Substitutions in an antibody Fv against a Chloroflexota EthD domain

The target was an EthD domain-containing protein from Chloroflexota: MIKTIALAHRKPGLTREEYSKYWLETHAPLAARLIPYVKRYVQNHFVEVPGMEYEGDGIVEMWYDDIQSWQKSRDVVMSNKELAMDAANFVKMKAGNFWVVEEHVILDKMNKK

The starting Fv had these heavy and light variable domains: VH: QVQLQESGPGLVKPSETLSLTCTVSGFSVVLFLLHWVRQAPGKGLEWLGVILGEQFNNYNTPFTSRLTISVDTSKNQFSLKLSSVTAADTAVYYCARLTFLYFDHWGQGTLVTVSS VL: EIVLTQSPDFQSVTPKEKVTITCRASQSIRDLLHWYQQKPDQSPKLLIKHASTLVSGIPSRFSGSGSGTDFTLTINSLEAEDAATYYCQQFINNVATFGQGTKLEIK

Folding the sequences together gives this model.
């Protein structure tokens, strides 16, 4: 299982609230339909905490079976104009950061009896 | 100081190619969805198409066979070519910037007349 | 394609009256509808974004409402300078459409 993590910056001229709403309500259904080979897709919307300053405006996580599945997904996504042009409505183009990682779960108490 | 300005010939002969350039200042052409919209005399606004950078575009369906929108990053310009024009293509042509799903800045418009 | 239908096409109005213009979308566009004013020989000017948010610098006599498929632009106490053509607009799935326009003239 391979995981990708992307940090995005909002398009100049948007508030974070506008960015987060568009991301969840408009982009998310589109991305979920059009991104192939994804096993889990999670959006992380920043929570305002007094005294905290965040870099960027949101973090997306995606899980794939293996590196080959991610590479095939990446190739489809990079050439998909519907996804790219929708991202341009709310994401700052040519900004952000991206990582491919191996996830190691050390503790999981979320499923209590 | 965001500005867009259309330029190009005001008269084009039937069957030829209409060619316009939008010169942009105050932002980079690769960072925004950039559009062409036209308005025939006495008629409403008609969206022609949108471009993102050098790779992605979407054109209004009636124009897909005749329309090309392109970007010149080095000059901070984007352009319109409409082939095989007729009198029906006589209009004021606007370039416009989309910010958050709306057009927040427009060029002043340029009239293109298609006539023999 | 999402079609926007405005009503009325044309209205002759008296200063100080309340004017209502409607825009109907062929399918739900949530609150993603925008209104423009266009005076003769001028570029369109954005008035209202996202159905109801007044753009900075636009007089408070303009307001917008609606969501889903039915939207309204209201001019409370019309002024002579408001004689213009008004357009609604949307941009879903990288396709923009405009309503056909509503022309307001002063009686």

The site comprised a helical stretch around target Glu18, Lys21, Tyr22 and Thr26, another from Lys81 to Asn89, and loop residues including Lys11, Leu14 and Met93. Binder residues are labelled heavy or light, unlabelled residues belong to the target, and numbering is sequential along each chain. All structures and binding effects here were computed and would need confirming by experiment. Each trial was built on, and compared with, the best design so far, called the incumbent.

1. Heavy Phe100→Ile was paired with light Asn94→Gly. The phenylalanine, in CDR-H3, lay against Leu14, Glu18 and Tyr22, and the asparagine, in CDR-L3, against Met85. Predicted binding with the pair held, and the starting design stayed. The isoleucine gained backbone hydrogen bonds to Asn89 but lost Glu18, while the glycine hardly reached Met85, so gains and losses may have cancelled.

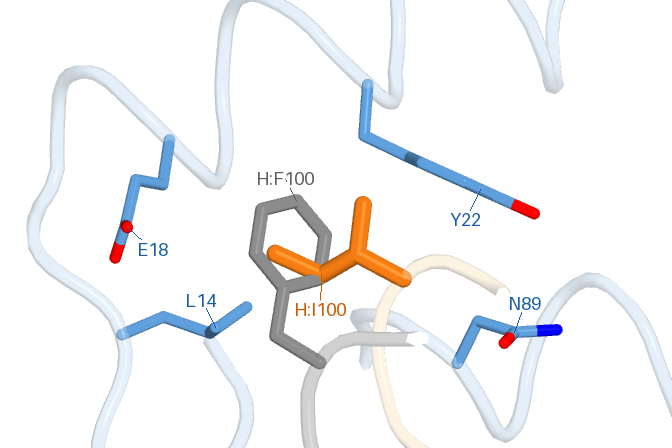
Heavy Phe100→Ile, with the old side chain gray, the new one orange, and target Leu14, Glu18, Tyr22 and Asn89 blue. Here and below, any dashes link polar atoms that lie close in one sampled model; the text goes by what most predictions agree on, which may be fewer bonds.

2. Heavy Leu33→Ile altered a CDR-H1 residue resting on Met85 and Ala88. Under this substitution, computed affinity held steady, and it was not kept. The isoleucine only grazed Ala88 and Met93, and heavy Val50 lost Met85. New contacts elsewhere, including a hydrogen bond from light Asn94 to Asn89, perhaps compensated.

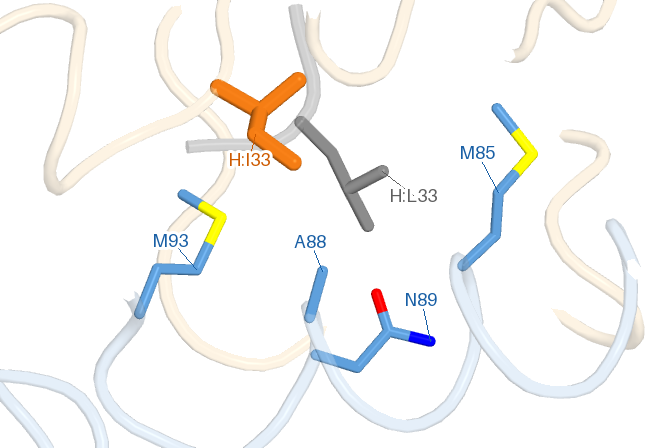
Heavy Leu33→Ile beside target Met85, Ala88, Asn89 and Met93.

3. Heavy Phe100→Leu replaced the ring lying against Leu14, Glu18 and Tyr22. With it, the binder was predicted to hold the target far more firmly, and this became the incumbent. The leucine kept all three contacts, and its backbone and that of heavy Leu101 formed hydrogen bonds with Asn89. Its shape probably let the loop settle against Asn89 while retaining the Glu18 contact that isoleucine had given up.

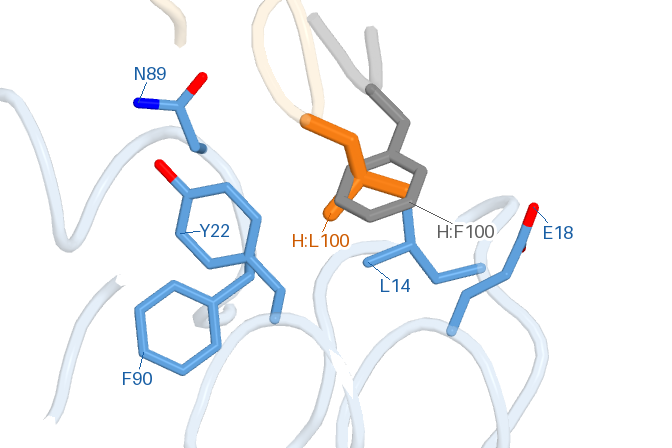
Heavy Phe100→Leu among target Leu14, Glu18, Tyr22 and Asn89.

4. Heavy Leu31→Asp came with heavy Gln55→Lys. The leucine, in CDR-H1, touched Met93 and Lys94 and hydrogen-bonded to Lys11 through its backbone; the glutamine, in CDR-H2, skimmed Met78 and Ser79. The pair rendered the binder more potent in the prediction, and both were carried forward. The aspartate kept Lys11 and Met93, while the lysine just brushed Met78. An acid may suit the nearby target lysines, although no new salt bridge appeared and neither substitution was tested alone.

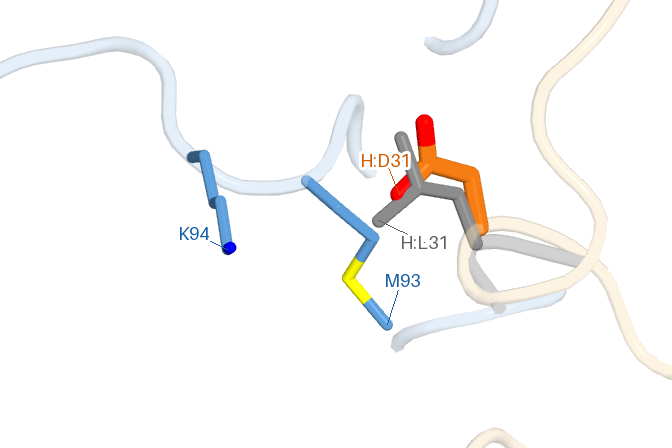
Heavy Leu31→Asp near target Met93 and Lys94.

5. Heavy Leu101→Trp was combined with light Arg30→Trp. The leucine sat on Tyr22, its backbone bonded to Asn89; the arginine, in CDR-L1, formed a salt bridge with Glu25 and hydrogen bonds to that residue's backbone and to Thr26. Modelled binding with the pair worsened greatly. The heavy-chain tryptophan reached Tyr22, Asn89 and Phe90, but heavy Leu100 lost Glu18, Tyr22 and one bond to Asn89. The light-chain tryptophan found no lasting partner. Crowding and lost polar contacts could both have contributed.

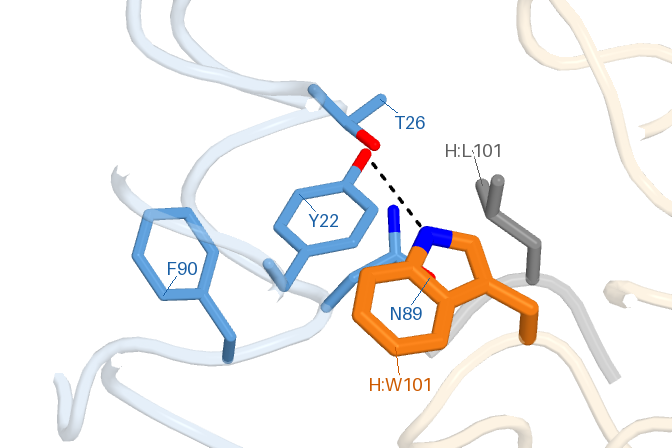
Heavy Leu101→Trp with target Tyr22, Thr26, Asn89 and Phe90.

6. Heavy Leu100→His and light Arg30→Asn changed the leucine lying on Leu14, Glu18 and Tyr22 and the arginine holding Glu25 and Thr26. Under these substitutions, predicted affinity fell sharply. The histidine kept the packing but lost one hydrogen bond to Asn89, and the asparagine made no stable contact. A polar ring may suit this patch poorly, though losing the arginine's salt bridge could matter as much.

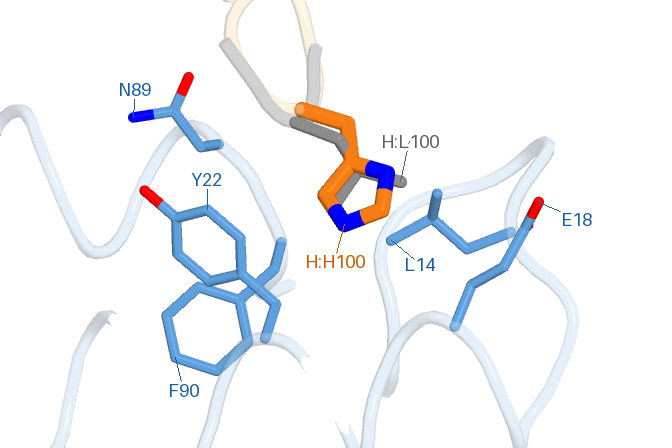
Heavy Leu100→His among target Leu14, Glu18, Tyr22 and Asn89.

7. Heavy Leu101→Ile moved the branch point of a residue that touched Tyr22 and bonded to Asn89. With it, the modelled binder held the target much less firmly. Both interactions survived, so the contacts did not explain the loss. Branching next to the backbone may have strained CDR-H3.

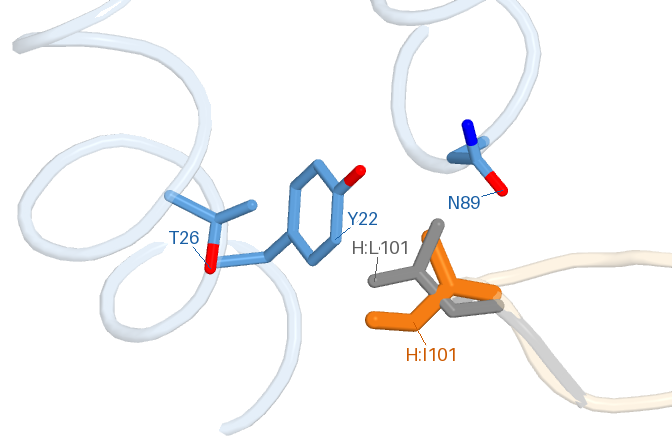
Heavy Leu101→Ile beside target Tyr22, Thr26 and Asn89.

8. Heavy Asn58→Asp accompanied heavy Leu100→Phe. The asparagine, in CDR-H2, scarcely reached Lys81; the leucine lay on Leu14, Glu18 and Tyr22 and bonded to Asn89. The pair was predicted to leave the binder far less potent than the incumbent. Salt bridges formed from heavy Asp58 to Lys81 and from heavy Asp31 to Lys94, but the phenylalanine lacked one bond to Asn89 and light Arg30 lost its bond to the Glu25 backbone. Given trial 3, the ring was the likelier cause.

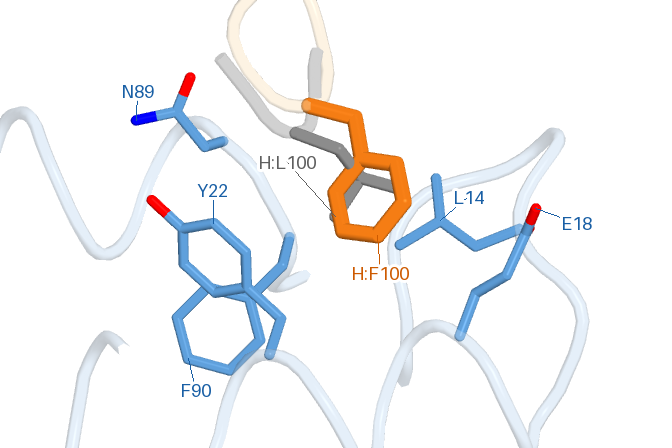
Heavy Leu100→Phe with target Leu14, Glu18, Tyr22 and Asn89.

9. Heavy Leu33→Phe and heavy Leu100→Trp enlarged two side chains, the first facing Met85 and Ala88, the second Leu14, Glu18 and Tyr22. Computed binding with the pair worsened severely. The complex could not be modelled reliably, so excess bulk was only a plausible explanation.

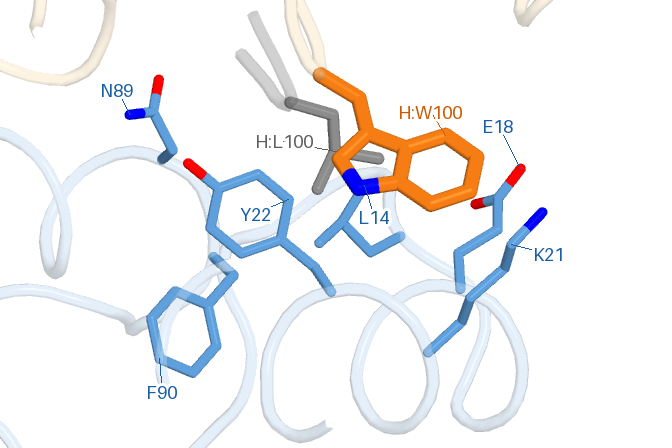
Heavy Leu100→Trp with target Leu14, Glu18, Lys21 and Tyr22.

10. Heavy Leu98→Val shortened a CDR-H3 residue in glancing contact with Asn89. Under this substitution, expected affinity stayed level, and the incumbent remained. The valine was just as marginal, suggesting that neither side chain contributed much directly.

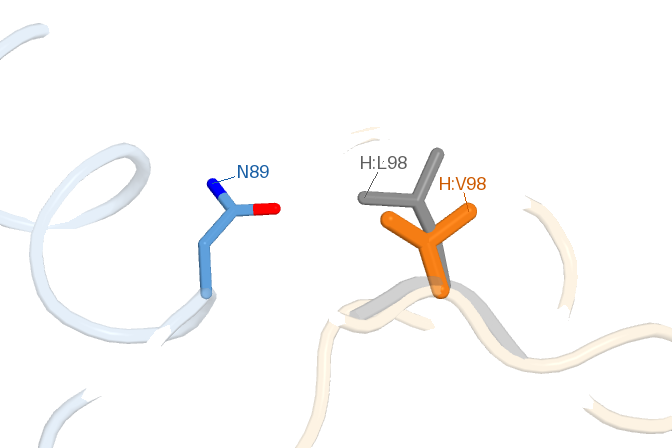
Heavy Leu98→Val near target Asn89.

11. Heavy Leu52→Trp was paired with light Asn94→Leu. The original CDR-H2 leucine covered Ala84, Met85 and Ala88, and the asparagine touched Met85. With both changed, the binder was predicted to hold the target less firmly. Heavy Trp52 added Met93 and light Leu94 added Lys81 and Glu82, but heavy Asp31 lost Met93 and heavy Phe56 lost Asn80. The indole may have displaced its neighbours, or the new leucine may have suited its charged surroundings poorly.

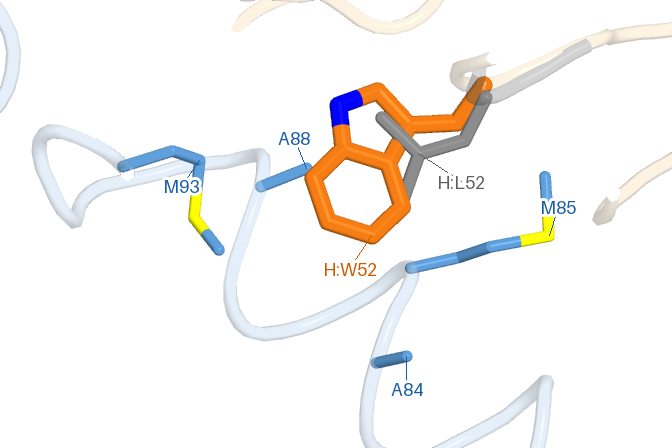
Heavy Leu52→Trp beside target Ala84, Met85, Ala88 and Met93.

12. Light Arg30→Asp and light Asn94→Trp replaced the partner of Glu25 and Thr26 and a neighbour of Met85. Together they made the modelled binder much less potent. The aspartate had no persistent contact, while the tryptophan spread over Glu82, Met85 and Asp86. Reversing the charge near Glu25 probably turned attraction into repulsion, although the tryptophan could have shared the blame.

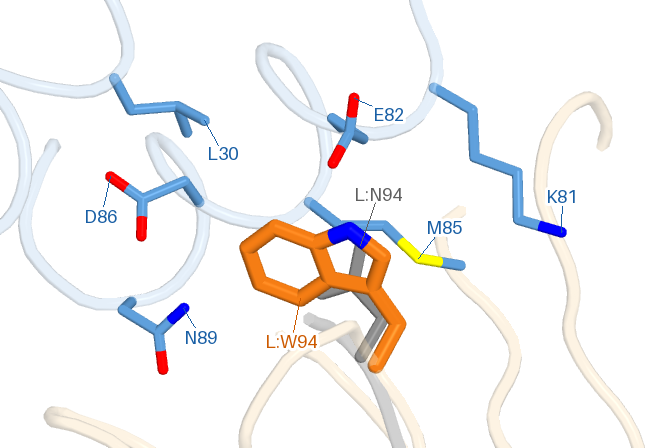
Light Asn94→Trp among target Lys81, Glu82, Met85 and Asp86.

13. Heavy Phe32→Tyr came with heavy Thr99→Val. The phenylalanine, in CDR-H1, leaned on Lys11, and the threonine, in CDR-H3, on Leu14. Predicted binding with the pair improved, giving a new incumbent. Both new side chains lay against Lys11, and heavy Asp31 gained a salt bridge to Lys94. That bridge and nonpolar contact with the hydrocarbon stem of Lys11 may account for the gain, which could not be assigned to either substitution alone.

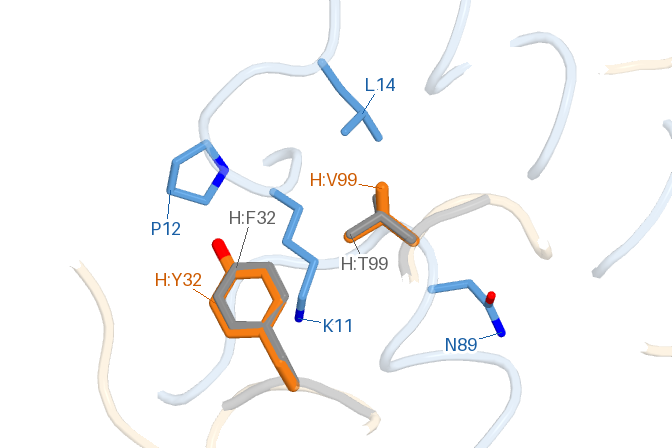
Heavy Thr99→Val and heavy Phe32→Tyr with target Lys11, Pro12, Leu14 and Asn89.

14. Heavy Val99→Ile added a carbon to a side chain touching Lys11. Under this substitution, computed affinity was essentially unchanged, and valine stayed. The isoleucine made the same contact, so the extra carbon apparently found little to do.

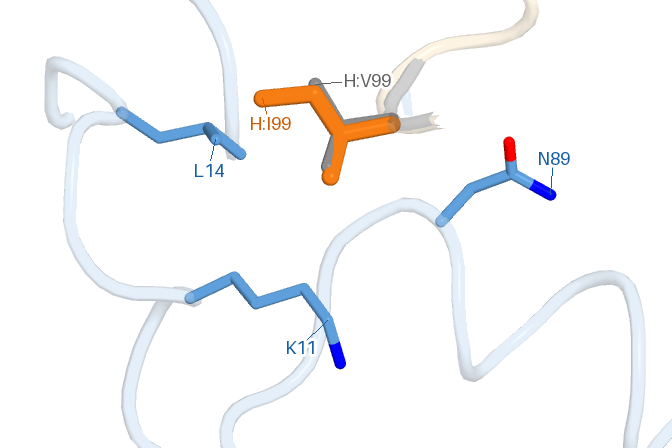
Heavy Val99→Ile near target Lys11, Leu14 and Asn89.

15. Heavy Asp31→Ser was combined with heavy Leu33→Ile. The aspartate engaged Lys11, Met93 and Lys94, and the leucine Met85 and Ala88. With the pair, the binder was expected to grip the target less firmly. The serine kept Lys11 and Met93 but lost the Lys94 salt bridge; the isoleucine kept both partners and added Asn89. Since that isoleucine had been neutral in trial 2, albeit in an earlier background, the missing charge was the likelier cause.

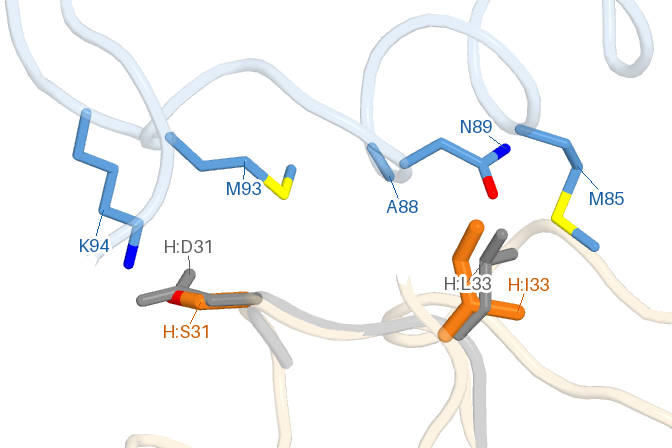
Heavy Asp31→Ser and heavy Leu33→Ile with target Met85, Ala88, Met93 and Lys94.

16. Heavy Phe56→His accompanied heavy Val99→Ile. The CDR-H2 phenylalanine spanned Ser79, Asn80, Lys81, Ala84 and Met85, and the valine touched Lys11. The pair was predicted to leave the binder about as potent as the incumbent, and was not kept. The histidine retained Lys81, Ala84 and Met85, and the isoleucine Lys11, suggesting that contact with Ser79 and Asn80 mattered little.

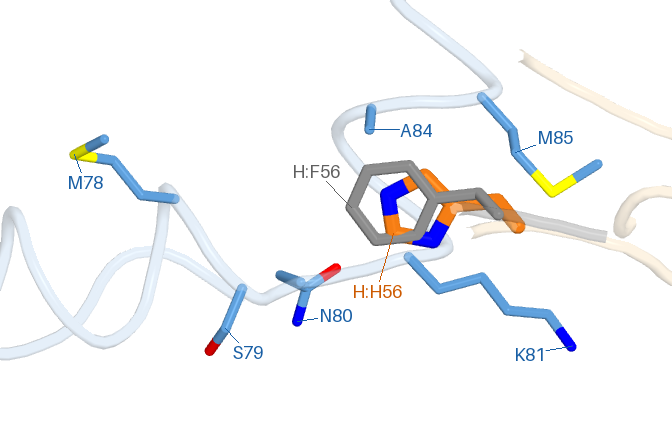
Heavy Phe56→His beside target Ser79, Asn80, Lys81, Ala84 and Met85.

17. Heavy Val99→Tyr and light Asn94→Phe put rings at positions touching Lys11 and Met85, respectively. Modelled binding with the pair became far worse. The tyrosine added Leu14 and Asn89 and the phenylalanine added Glu82 and Asp86, but heavy Asp31 lost its bridge to Lys94. The tyrosine may have shifted the heavy loops, or the phenylalanine may have screened the target's acids from water.

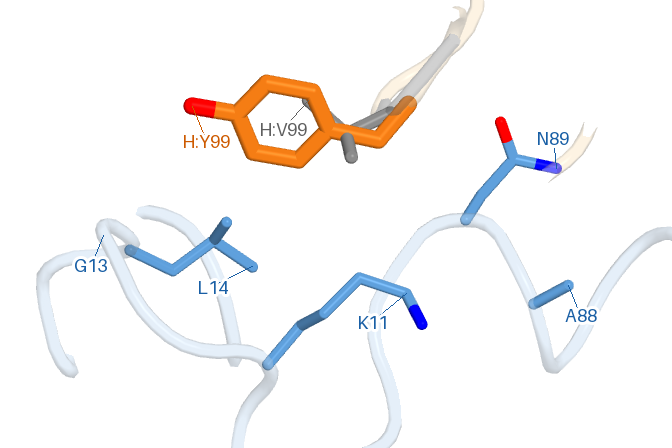
Heavy Val99→Tyr among target Lys11, Gly13, Leu14 and Asn89.

18. Heavy Asn58→Tyr enlarged a residue that only brushed Lys81. Under this substitution, predicted affinity held steady, and the incumbent stood. The tyrosine rested on Lys81 and Met85, but this extra packing, perhaps too peripheral, brought no evident benefit.

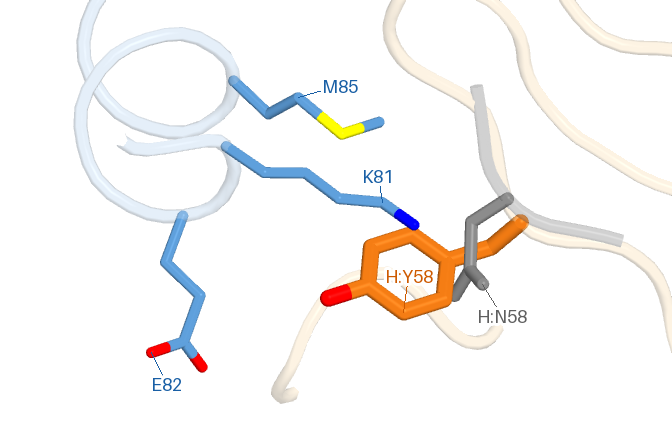
Heavy Asn58→Tyr near target Lys81, Glu82 and Met85.

The best design was that of trial 13, predicted to bind far better than the start and with a confidently modelled interface. It carried heavy Leu31→Asp, Phe32→Tyr, Gln55→Lys, Thr99→Val and Phe100→Leu, with the light chain unchanged: VH: QVQLQESGPGLVKPSETLSLTCTVSGFSVVDYLLHWVRQAPGKGLEWLGVILGEKFNNYNTPFTSRLTISVDTSKNQFSLKLSSVTAADTAVYYCARLVLLYFDHWGQGTLVTVSS VL: EIVLTQSPDFQSVTPKEKVTITCRASQSIRDLLHWYQQKPDQSPKLLIKHASTLVSGIPSRFSGSGSGTDFTLTINSLEAEDAATYYCQQFINNVATFGQGTKLEIK

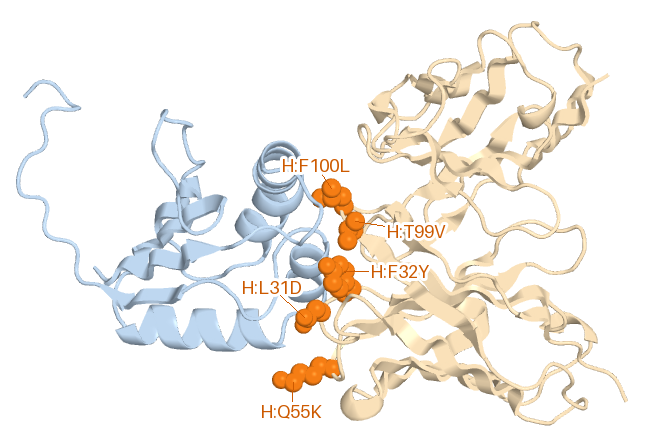
The final complex, with the target pale blue, the binder pale orange, and side chains differing from the start as orange spheres.

The predictions most clearly favored leucine at heavy 100 and 101, together covering Leu14, Glu18 and Tyr22 with their backbones hydrogen-bonded to Asn89. Single substitutions had large effects at both positions, and even isoleucine was a poor replacement at heavy 101. Beside Lys11, the favored combination was tyrosine at heavy 32 with valine or isoleucine at heavy 99. Nonpolar heavy Leu33, Val50, Leu52 and Phe56 covered the helix around Met85, with isoleucine tolerated at heavy 33 and histidine at heavy 56. Heavy 58 and 98 also allowed some variation.

Around this core, the predictions favored complementary charges: an acid at heavy 31 for Lys94 and arginine at light 30 for Glu25 and Thr26, although that evidence came from paired substitutions. Light Asp31 and light Lys49 formed further salt bridges, to Lys21 and Glu18, and were never varied. The predictions argued against giving up the favored charges, and against large aromatics at heavy 52, heavy 99 to 101 or light 94. Every trial that introduced one there lost predicted affinity, always alongside a second substitution and often despite touching more of the target.